# Binder design against a Pseudomonadota Nudix hydrolase domain-containing protein

The target, a Nudix hydrolase domain-containing protein from Pseudomonadota, poses a problem of mixed chemistry. Its site combines hydrophobic side chains with positive charges and exposed backbone, so a binder must cover nonpolar surface without leaving buried polar groups unpaired.

Target sequence: MITSDIANDKRIIVDGDRFLQVGGLVYRINENNVEYLTITSRGTGRWIIPKGWPIPGMTLPQAALREAYEEAGIRGIVKKSSLGSYHYTKLDLPPGENGNFKVYVYAIYYSHQEKKWPERGQRIFEWVSPQVAAKRVAEPQLKDILLKYNPL

Starting binder, a 71-residue minibinder: MKFDLSKYLPDDPDFDPEAQLLDLSQSSDPIIREVIREYYEDSGNDPEAAFEDLFMFIGGDEERYRRYKRR

The predicted pose of the binder on its target:
Amino acid sequence: MITSDIANDKRIIVDGDRFLQVGGLVYRINENNVEYLTITSRGTGRWIIPKGWPIPGMTLPQAALREAYEEAGIRGIVKKSSLGSYHYTKLDLPPGENGNFKVYVYAIYYSHQEKKWPERGQRIFEWVSPQVAAKRVAEPQLKDILLKYNPL
Amino acid sequence: MKFDLSKYLPDDPDFDPEAQLLDLSQSSDPIIREVIREYYEDSGNDPEAAFEDLFMFIGGDEERYRRYKRR
Repeated sequence: MITSDIANDKRIIVDGDRFLQVGGLVYRINENNVEYLTITSRGTGRWIIPKGWPIPGMTLPQAALREAYEEAGIRGIVKKSSLGSYHYTKLDLPPGENGNFKVYVYAIYYSHQEKKWPERGQRIFEWVSPQVAAKRVAEPQLKDILLKYNPL
Repeated sequence: MKFDLSKYLPDDPDFDPEAQLLDLSQSSDPIIREVIREYYEDSGNDPEAAFEDLFMFIGGDEERYRRYKRR
């Protein structure tokens, strides 16, 4: 049970064989409609939410917010409780390398996007409805989170 | 409706963390009020502890916060 623990190491194994990661479900409210930020992965161009490794010295929600900044320039306020998790498998690894991930998801209420950030220009990003977000991402558990969460 | 967190960063010499928390807790945006309540409750309703947590979540710089605390 990992909620707001401060990370001691970047590579944490959970469920026996999955690397722990954190993801930021960045949302905004437009005329009473929820929109989610989706971004493309740098390698394959697949639609995902911002995500990355735990950051030593930060809690998991802090790390999720930092990843949203580094990947998409997002500033906002993150809820401390997780929305759930999803599994992700990276298939293009050398034989024998562990490609199994569990991503804990934290809601981030969007404030603004900075003008400069580390990965600016390396990813496409779009604000889309929960239904469009769920259709474009690959992971079934992530689709479920995107369809069930309602910050309103 | 958008809110702007940049005004809550502690570079202003008149920065007052309790005033910032009060302002956020009274935001016209109910989502902001709910999130700030979560921070207070997690801190045991301690404003200084709640602000320290919030500061790290709004993208603040720990060195800037330490400089503020030393004033």

All structures and effects are computed, and none has been confirmed by experiment.

Initially, the binder's N-terminal loop and second helix cover the target's Ile77 and Tyr109, while acidic binder residues pair with the target's Lys79 and Lys80. Each design makes replacements in the working design, the best so far, and is compared with it.

## 1. D53E and F57Y

With D53E and F57Y, predicted binding is unchanged. In the binder's third helix, the longer Glu53 keeps the salt bridge to target Lys80. In the following loop, Phe57 lies against the target's Pro61, Gln62, Val78 and Lys80, whereas Tyr57 meets its Met58 and Gln62. The shift brings no net gain, and neither replacement is kept.

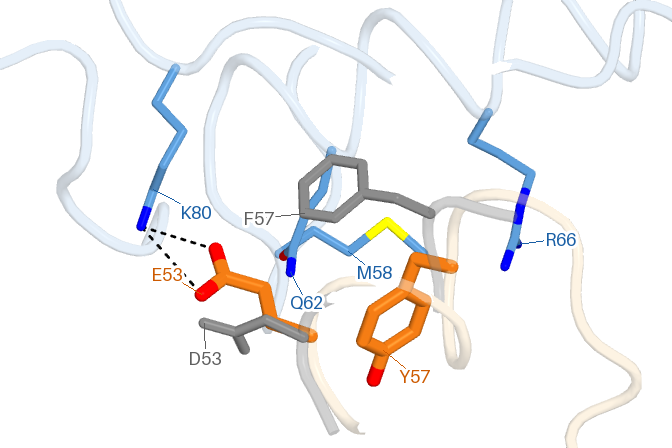
F57Y and D53E near target Met58, Gln62, Arg66 and Lys80, with the old binder overlaid on the new pose (old side chains gray, new orange, target residues blue). Here and below, any dashes link polar atoms that lie close in one sampled model; the description keeps to bonds found in a majority of the models.

## 2. L5T and D42Y

The design with L5T and D42Y scores about level with the working design, which stands. Thr5 preserves the N-terminal loop's contacts with target Gly76 and Ser111, including a backbone hydrogen bond that needs no particular side chain. In the second helix, Tyr42 gives up the salt bridge to target Lys80 but still touches it, and hydrogen-bonds to target Asp5, perhaps in compensation.

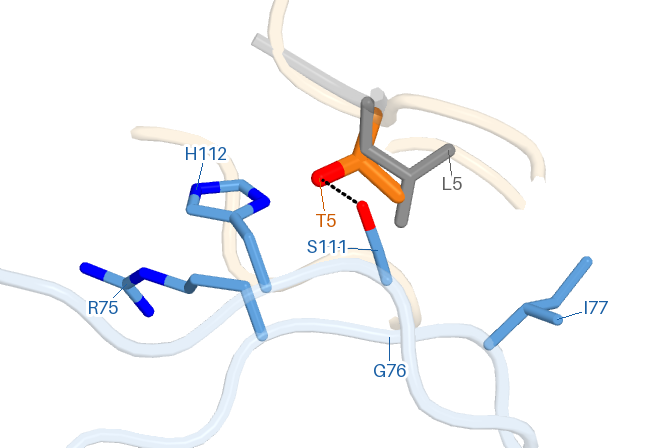
L5T beside target Gly76, Ile77 and Ser111.

## 3. D29A and Y39L

D29A with Y39L reduces predicted binding and is dropped. The binder's loop residue Asp29 normally hydrogen-bonds to target Tyr109, and Tyr39 in its second helix to the backbone of target Val78. Neither new side chain can form such bonds. The model finds no reliable placement for this binder, and either loss could be responsible.

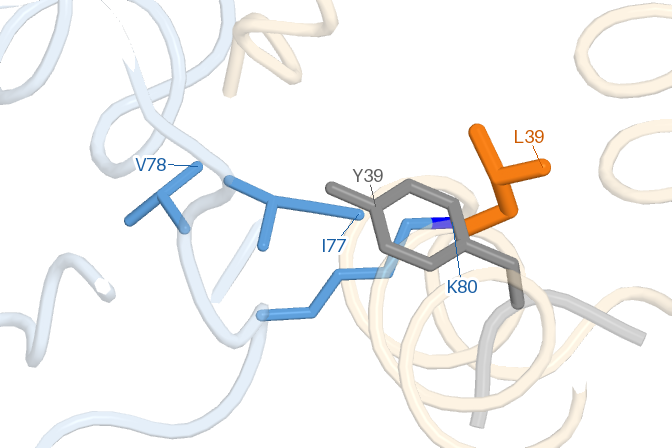
Y39L overlaid on the earlier pose, near target Ile77, Val78 and Lys80.

## 4. D4N

D4N leaves predicted affinity unchanged and is not retained. As aspartate or asparagine, this binder loop residue only grazes the target's Ser111 and His112, so its charge appears to matter little.

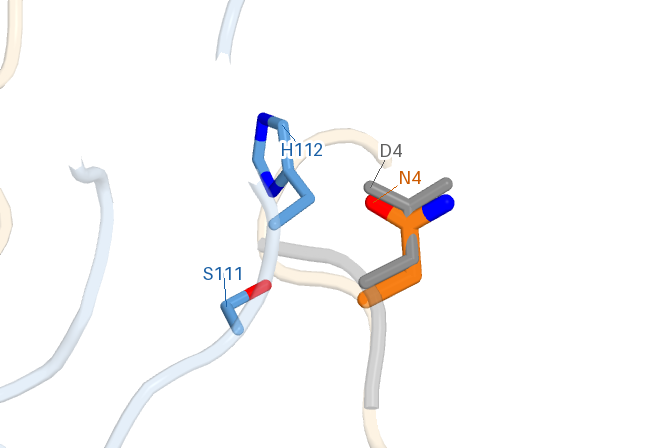
D4N next to target Ser111 and His112.

## 5. F3I and E38A

Replacing F3I and E38A together is predicted to impair binding, so both are discarded. Binder Phe3 covers the target's Ile77, Tyr109 and Ser111, while Glu38 in the second helix hydrogen-bonds to the backbone of target Lys80. Isoleucine changes the hydrophobic shape and alanine removes the bonding group. The binding geometry becomes uncertain, and the two effects cannot be separated.

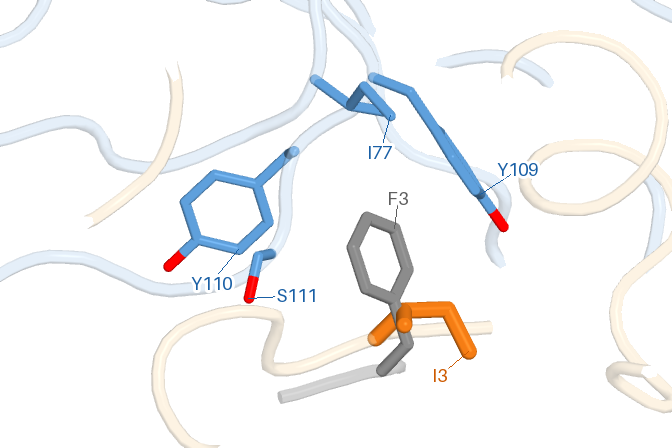
F3I overlaid on the earlier pose, near target Ile77, Tyr109 and Ser111.

## 6. E38L and D53N

With E38L and D53N, the binder is less likely to bind, by the model, and has no dependable pose. Both replacements remove a carboxylate that engages target Lys80, Glu38 at its backbone and Asp53 at its charged tip. Lost complementarity around this lysine is a plausible cause. Neither is kept.

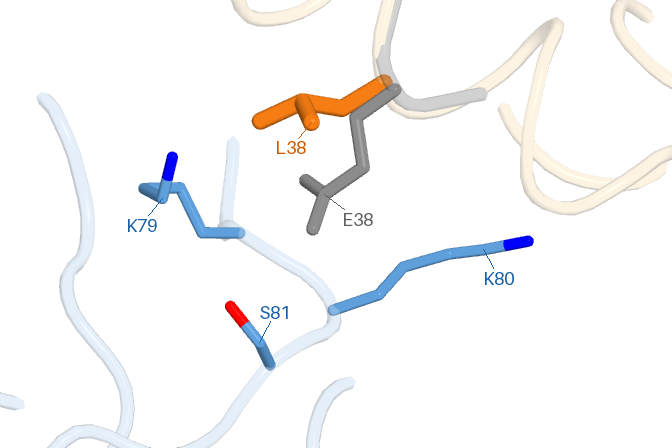
E38L overlaid on the earlier pose, near target Lys79, Lys80 and Ser81.

## 7. M56I

M56I has no clear effect on predicted binding and is set aside. Methionine and isoleucine at this position in the binder's third helix both just brush target Gln62, so the exchange adds little to the interface.

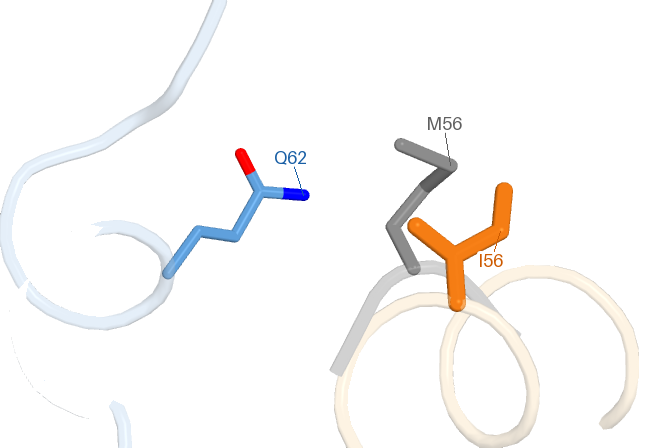
M56I beside target Gln62.

## 8. Y39F

Predicted affinity decreases with Y39F, and the binder is no longer placed with confidence. Phenylalanine retains the ring that rests on the target's Ile77 and Lys80 but lacks the hydroxyl that bonds to the backbone of its Val78. This single replacement points to that bond as an anchor, consistent with design 3. Tyr39 stays.

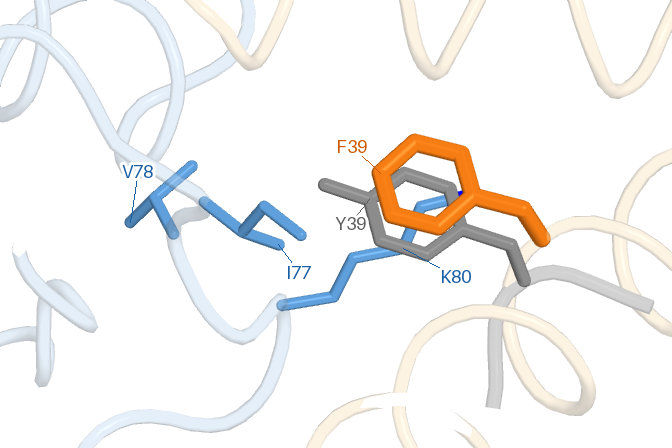
Y39F overlaid on the earlier pose, near target Ile77, Val78 and Lys80.

## 9. F3L

F3L scores about the same as the working design and is not adopted. Binder Leu3 covers the same target residues, Ile77, Tyr109 and Ser111, although the backbone hydrogen bond to Ser111 disappears. An aromatic ring therefore seems unnecessary here.

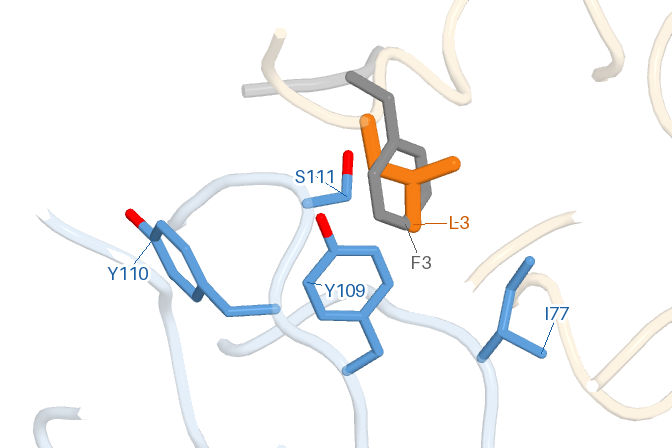
F3L against target Ile77, Tyr109 and Ser111.

## 10. F57G

F57G improves predicted binding and enters the working design. The ring's contacts with target Pro61, Gln62, Val78 and Lys80 give way to a backbone-to-backbone hydrogen bond between binder Gly57 and target Arg66. Binder Asp53 also gains hydrogen bonds to target Gln62, and the backbone of binder Ile58 gains one to target Arg75. Small, flexible glycine probably lets the loop settle in a way that neither phenylalanine nor tyrosine allows.

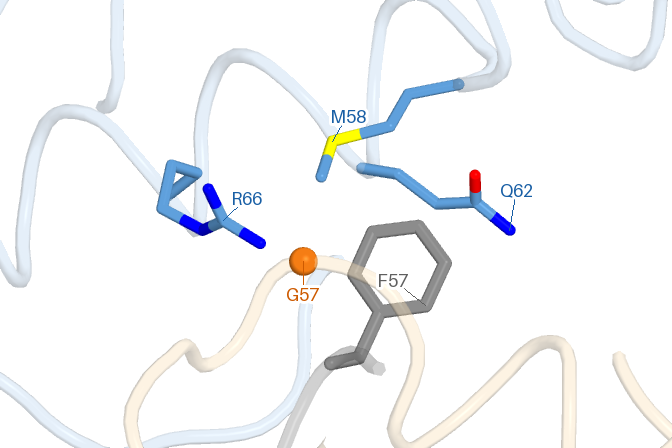
F57G near target Met58, Gln62 and Arg66, with the old binder overlaid on the new pose.

## 11. D29Q and I58V

Predicted binding is unchanged by D29Q and I58V, and neither is carried forward. Binder Gln29 still hydrogen-bonds to target Tyr109, suggesting that a neutral polar group suffices. Binder Val58 leans on target Arg75, whereas isoleucine touched Leu65 and bonded to Arg75 through its own backbone. Binder Leu5 also loses its packing against target Ser111, without evident net cost.

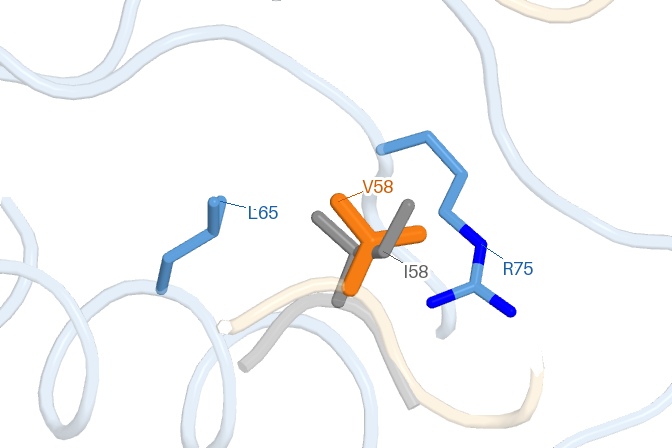
I58V near target Leu65 and Arg75.

## 12. E38Y

E38Y sharply reduces predicted binding and is rejected. Binder Glu38 lies along target Lys80 and hydrogen-bonds to its backbone, an arrangement that a bulky, uncharged ring probably cannot reproduce. No convincing pose emerges. Alanine and leucine here also accompany losses, but this design isolates the position.

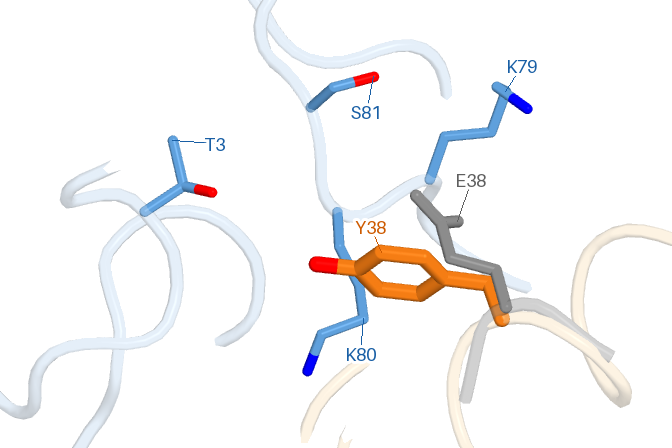
E38Y overlaid on the earlier pose, near target Thr3, Lys79, Lys80 and Ser81.

## 13. I32L and E62Y

I32L with E62Y leaves predicted affinity about where it was, so the working design stands. In the second helix, Ile32 sits against target Tyr109, but Leu32 only skims it and Ile77. In the fourth helix, Tyr62 loses the salt bridge to target Arg66 and finds no lasting partner. Binder Gly59 loses its backbone bond to target Arg75. New contacts of binder Phe3 with target Tyr110, and binder Ile31 with target Ile29, may offset these losses.

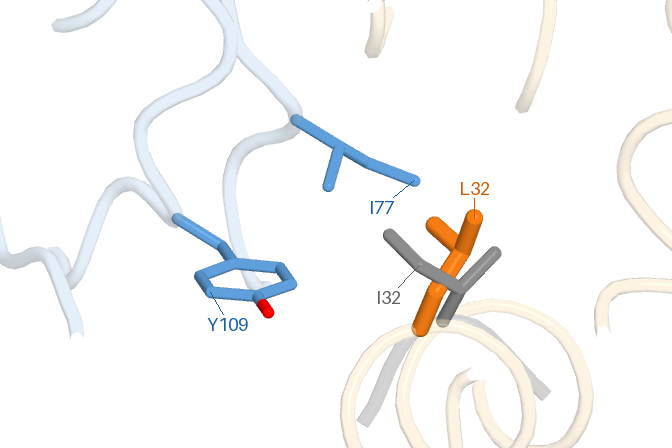
I32L near target Ile77 and Tyr109.

## 14. M56K and I58M

Predicted affinity increases with M56K and I58M, and both are kept. Binder Lys56 retains methionine's contact with target Gln62 and adds hydrogen bonds to the backbone of target Gly57 and, through its own backbone, to target Arg66. Binder Met58 keeps the backbone bond to target Arg75 but leaves Leu65.

Elsewhere, binder Asp61 gains a salt bridge to Arg75, while Phe3 loses its backbone bond to target Ser111 and Leu5 its packing there. The added polar contacts may explain the gain, though neither replacement is tested alone.

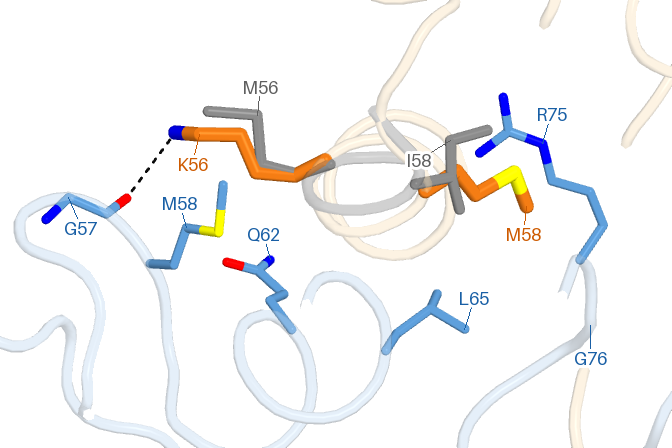
I58M and M56K near target Gly57, Gln62, Leu65 and Arg75.

## 15. D4Q and I31W

The design carrying D4Q and I31W scores far below the working design and is discarded. Binder Gln4 remains peripheral, grazing target Ser111. In the second helix, Ile31 touches target Tyr109, while Trp31 also reaches Tyr27, Lys79 and Pro151 and hydrogen-bonds to Tyr149. Binder Glu34, Val35 and Glu38 gain contacts with target Lys79.

However, binder Asp29 loses its hold on target Tyr109, and binder Gly57 loses a backbone bond to target Arg66. The large indole may displace the binder, though D4Q cannot be excluded as a contributor. New contacts do not guarantee a better predicted fit.

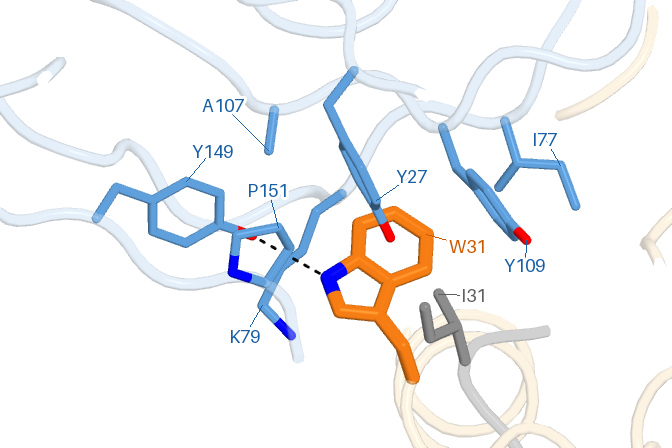
I31W among target Tyr27, Lys79, Tyr109, Tyr149 and Pro151.

## 16. L21M and I32V

L21M with I32V is predicted to improve binding, and both join the working design. Position 21, in the binder's first helix, has no persistent target contact before or after. Val32 touches target Ile77 as well as Tyr109, which isoleucine already reached. Binder Ile31 gains contact with target Tyr27, and Glu34 a salt bridge to target Lys79. The smaller valine may seat the helix better, but an indirect effect of Met21 remains possible.

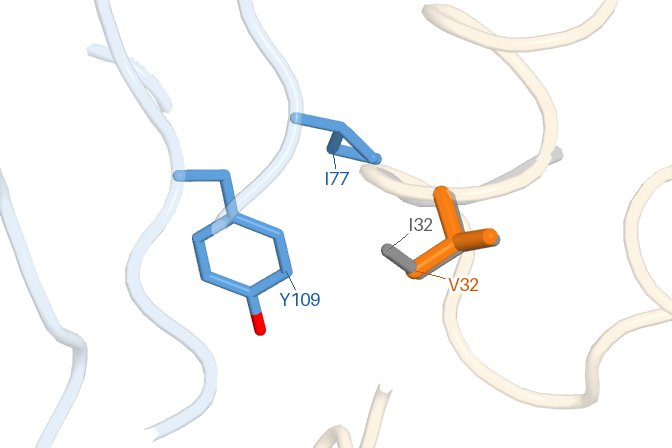
I32V against target Ile77 and Tyr109.

## 17. L5V

L5V leaves predicted binding unchanged and is not kept. Binder Val5 touches the target's Arg75 and Ser111 instead of Gly76 and Ile77, and binder Glu38 gains a hydrogen bond to the backbone of target Ser81. As with threonine, position 5 keeps its backbone bond to Ser111, which may explain the tolerance.

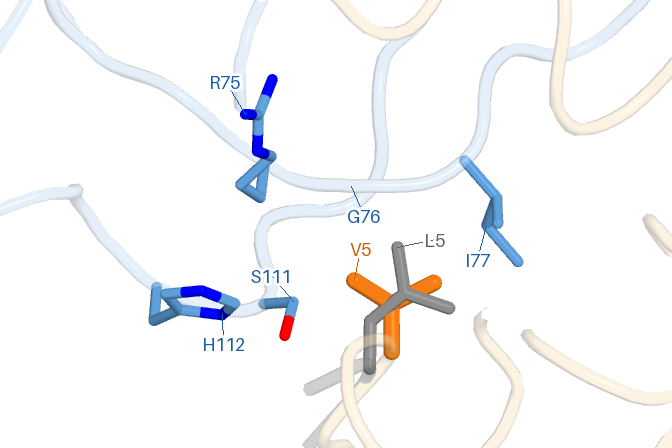
L5V near target Arg75, Gly76, Ile77 and Ser111.

## The best design and what this target favors

Design 16 is the best overall, combining L21M, I32V, M56K, F57G and I58M. Its predicted binding is far better than the starting binder's, and its interface is modelled with confidence.

Final sequence: MKFDLSKYLPDDPDFDPEAQMLDLSQSSDPIVREVIREYYEDSGNDPEAAFEDLFKGMGGDEERYRRYKRR

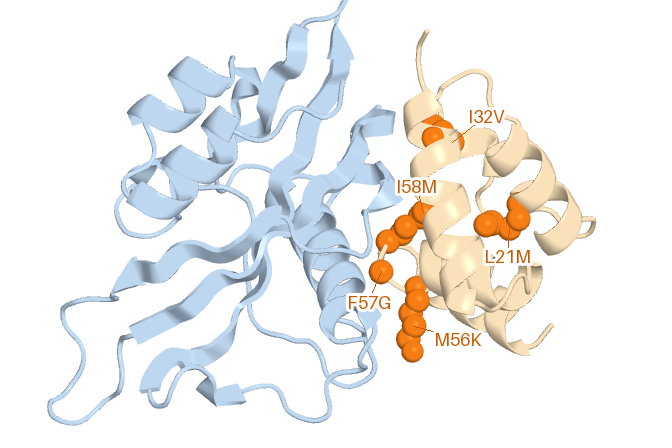
The final complex, with the target pale blue, the binder pale orange and side chains that differ from the start as orange spheres.

The predictions favor hydrophobic cover for the target's Ile77 and Tyr109, supplied by binder Phe3, Leu5, Ile31, Val32, Val35 and Leu54. Leucine also serves at position 3, and position 5 accepts smaller side chains. Position 29 suits a polar partner for Tyr109.

Along the target's Val78 to Lys80, they favor tyrosine at binder position 39 and glutamate at 38, both bonding to backbone. Binder Glu34 pairs with Lys79, and Asp42 and Asp53 with Lys80, although tyrosine is tolerated at 42. Near the target's Gln62, Arg66 and Arg75, they favor glycine at binder position 57 within a loop that bonds through its backbone, flanked by Lys56 and Met58 as a pair.

The predictions argue against removing the Tyr39 hydroxyl, replacing Glu38 with a nonpolar or aromatic residue, restoring a ring at 57 and, less certainly, placing tryptophan at 31.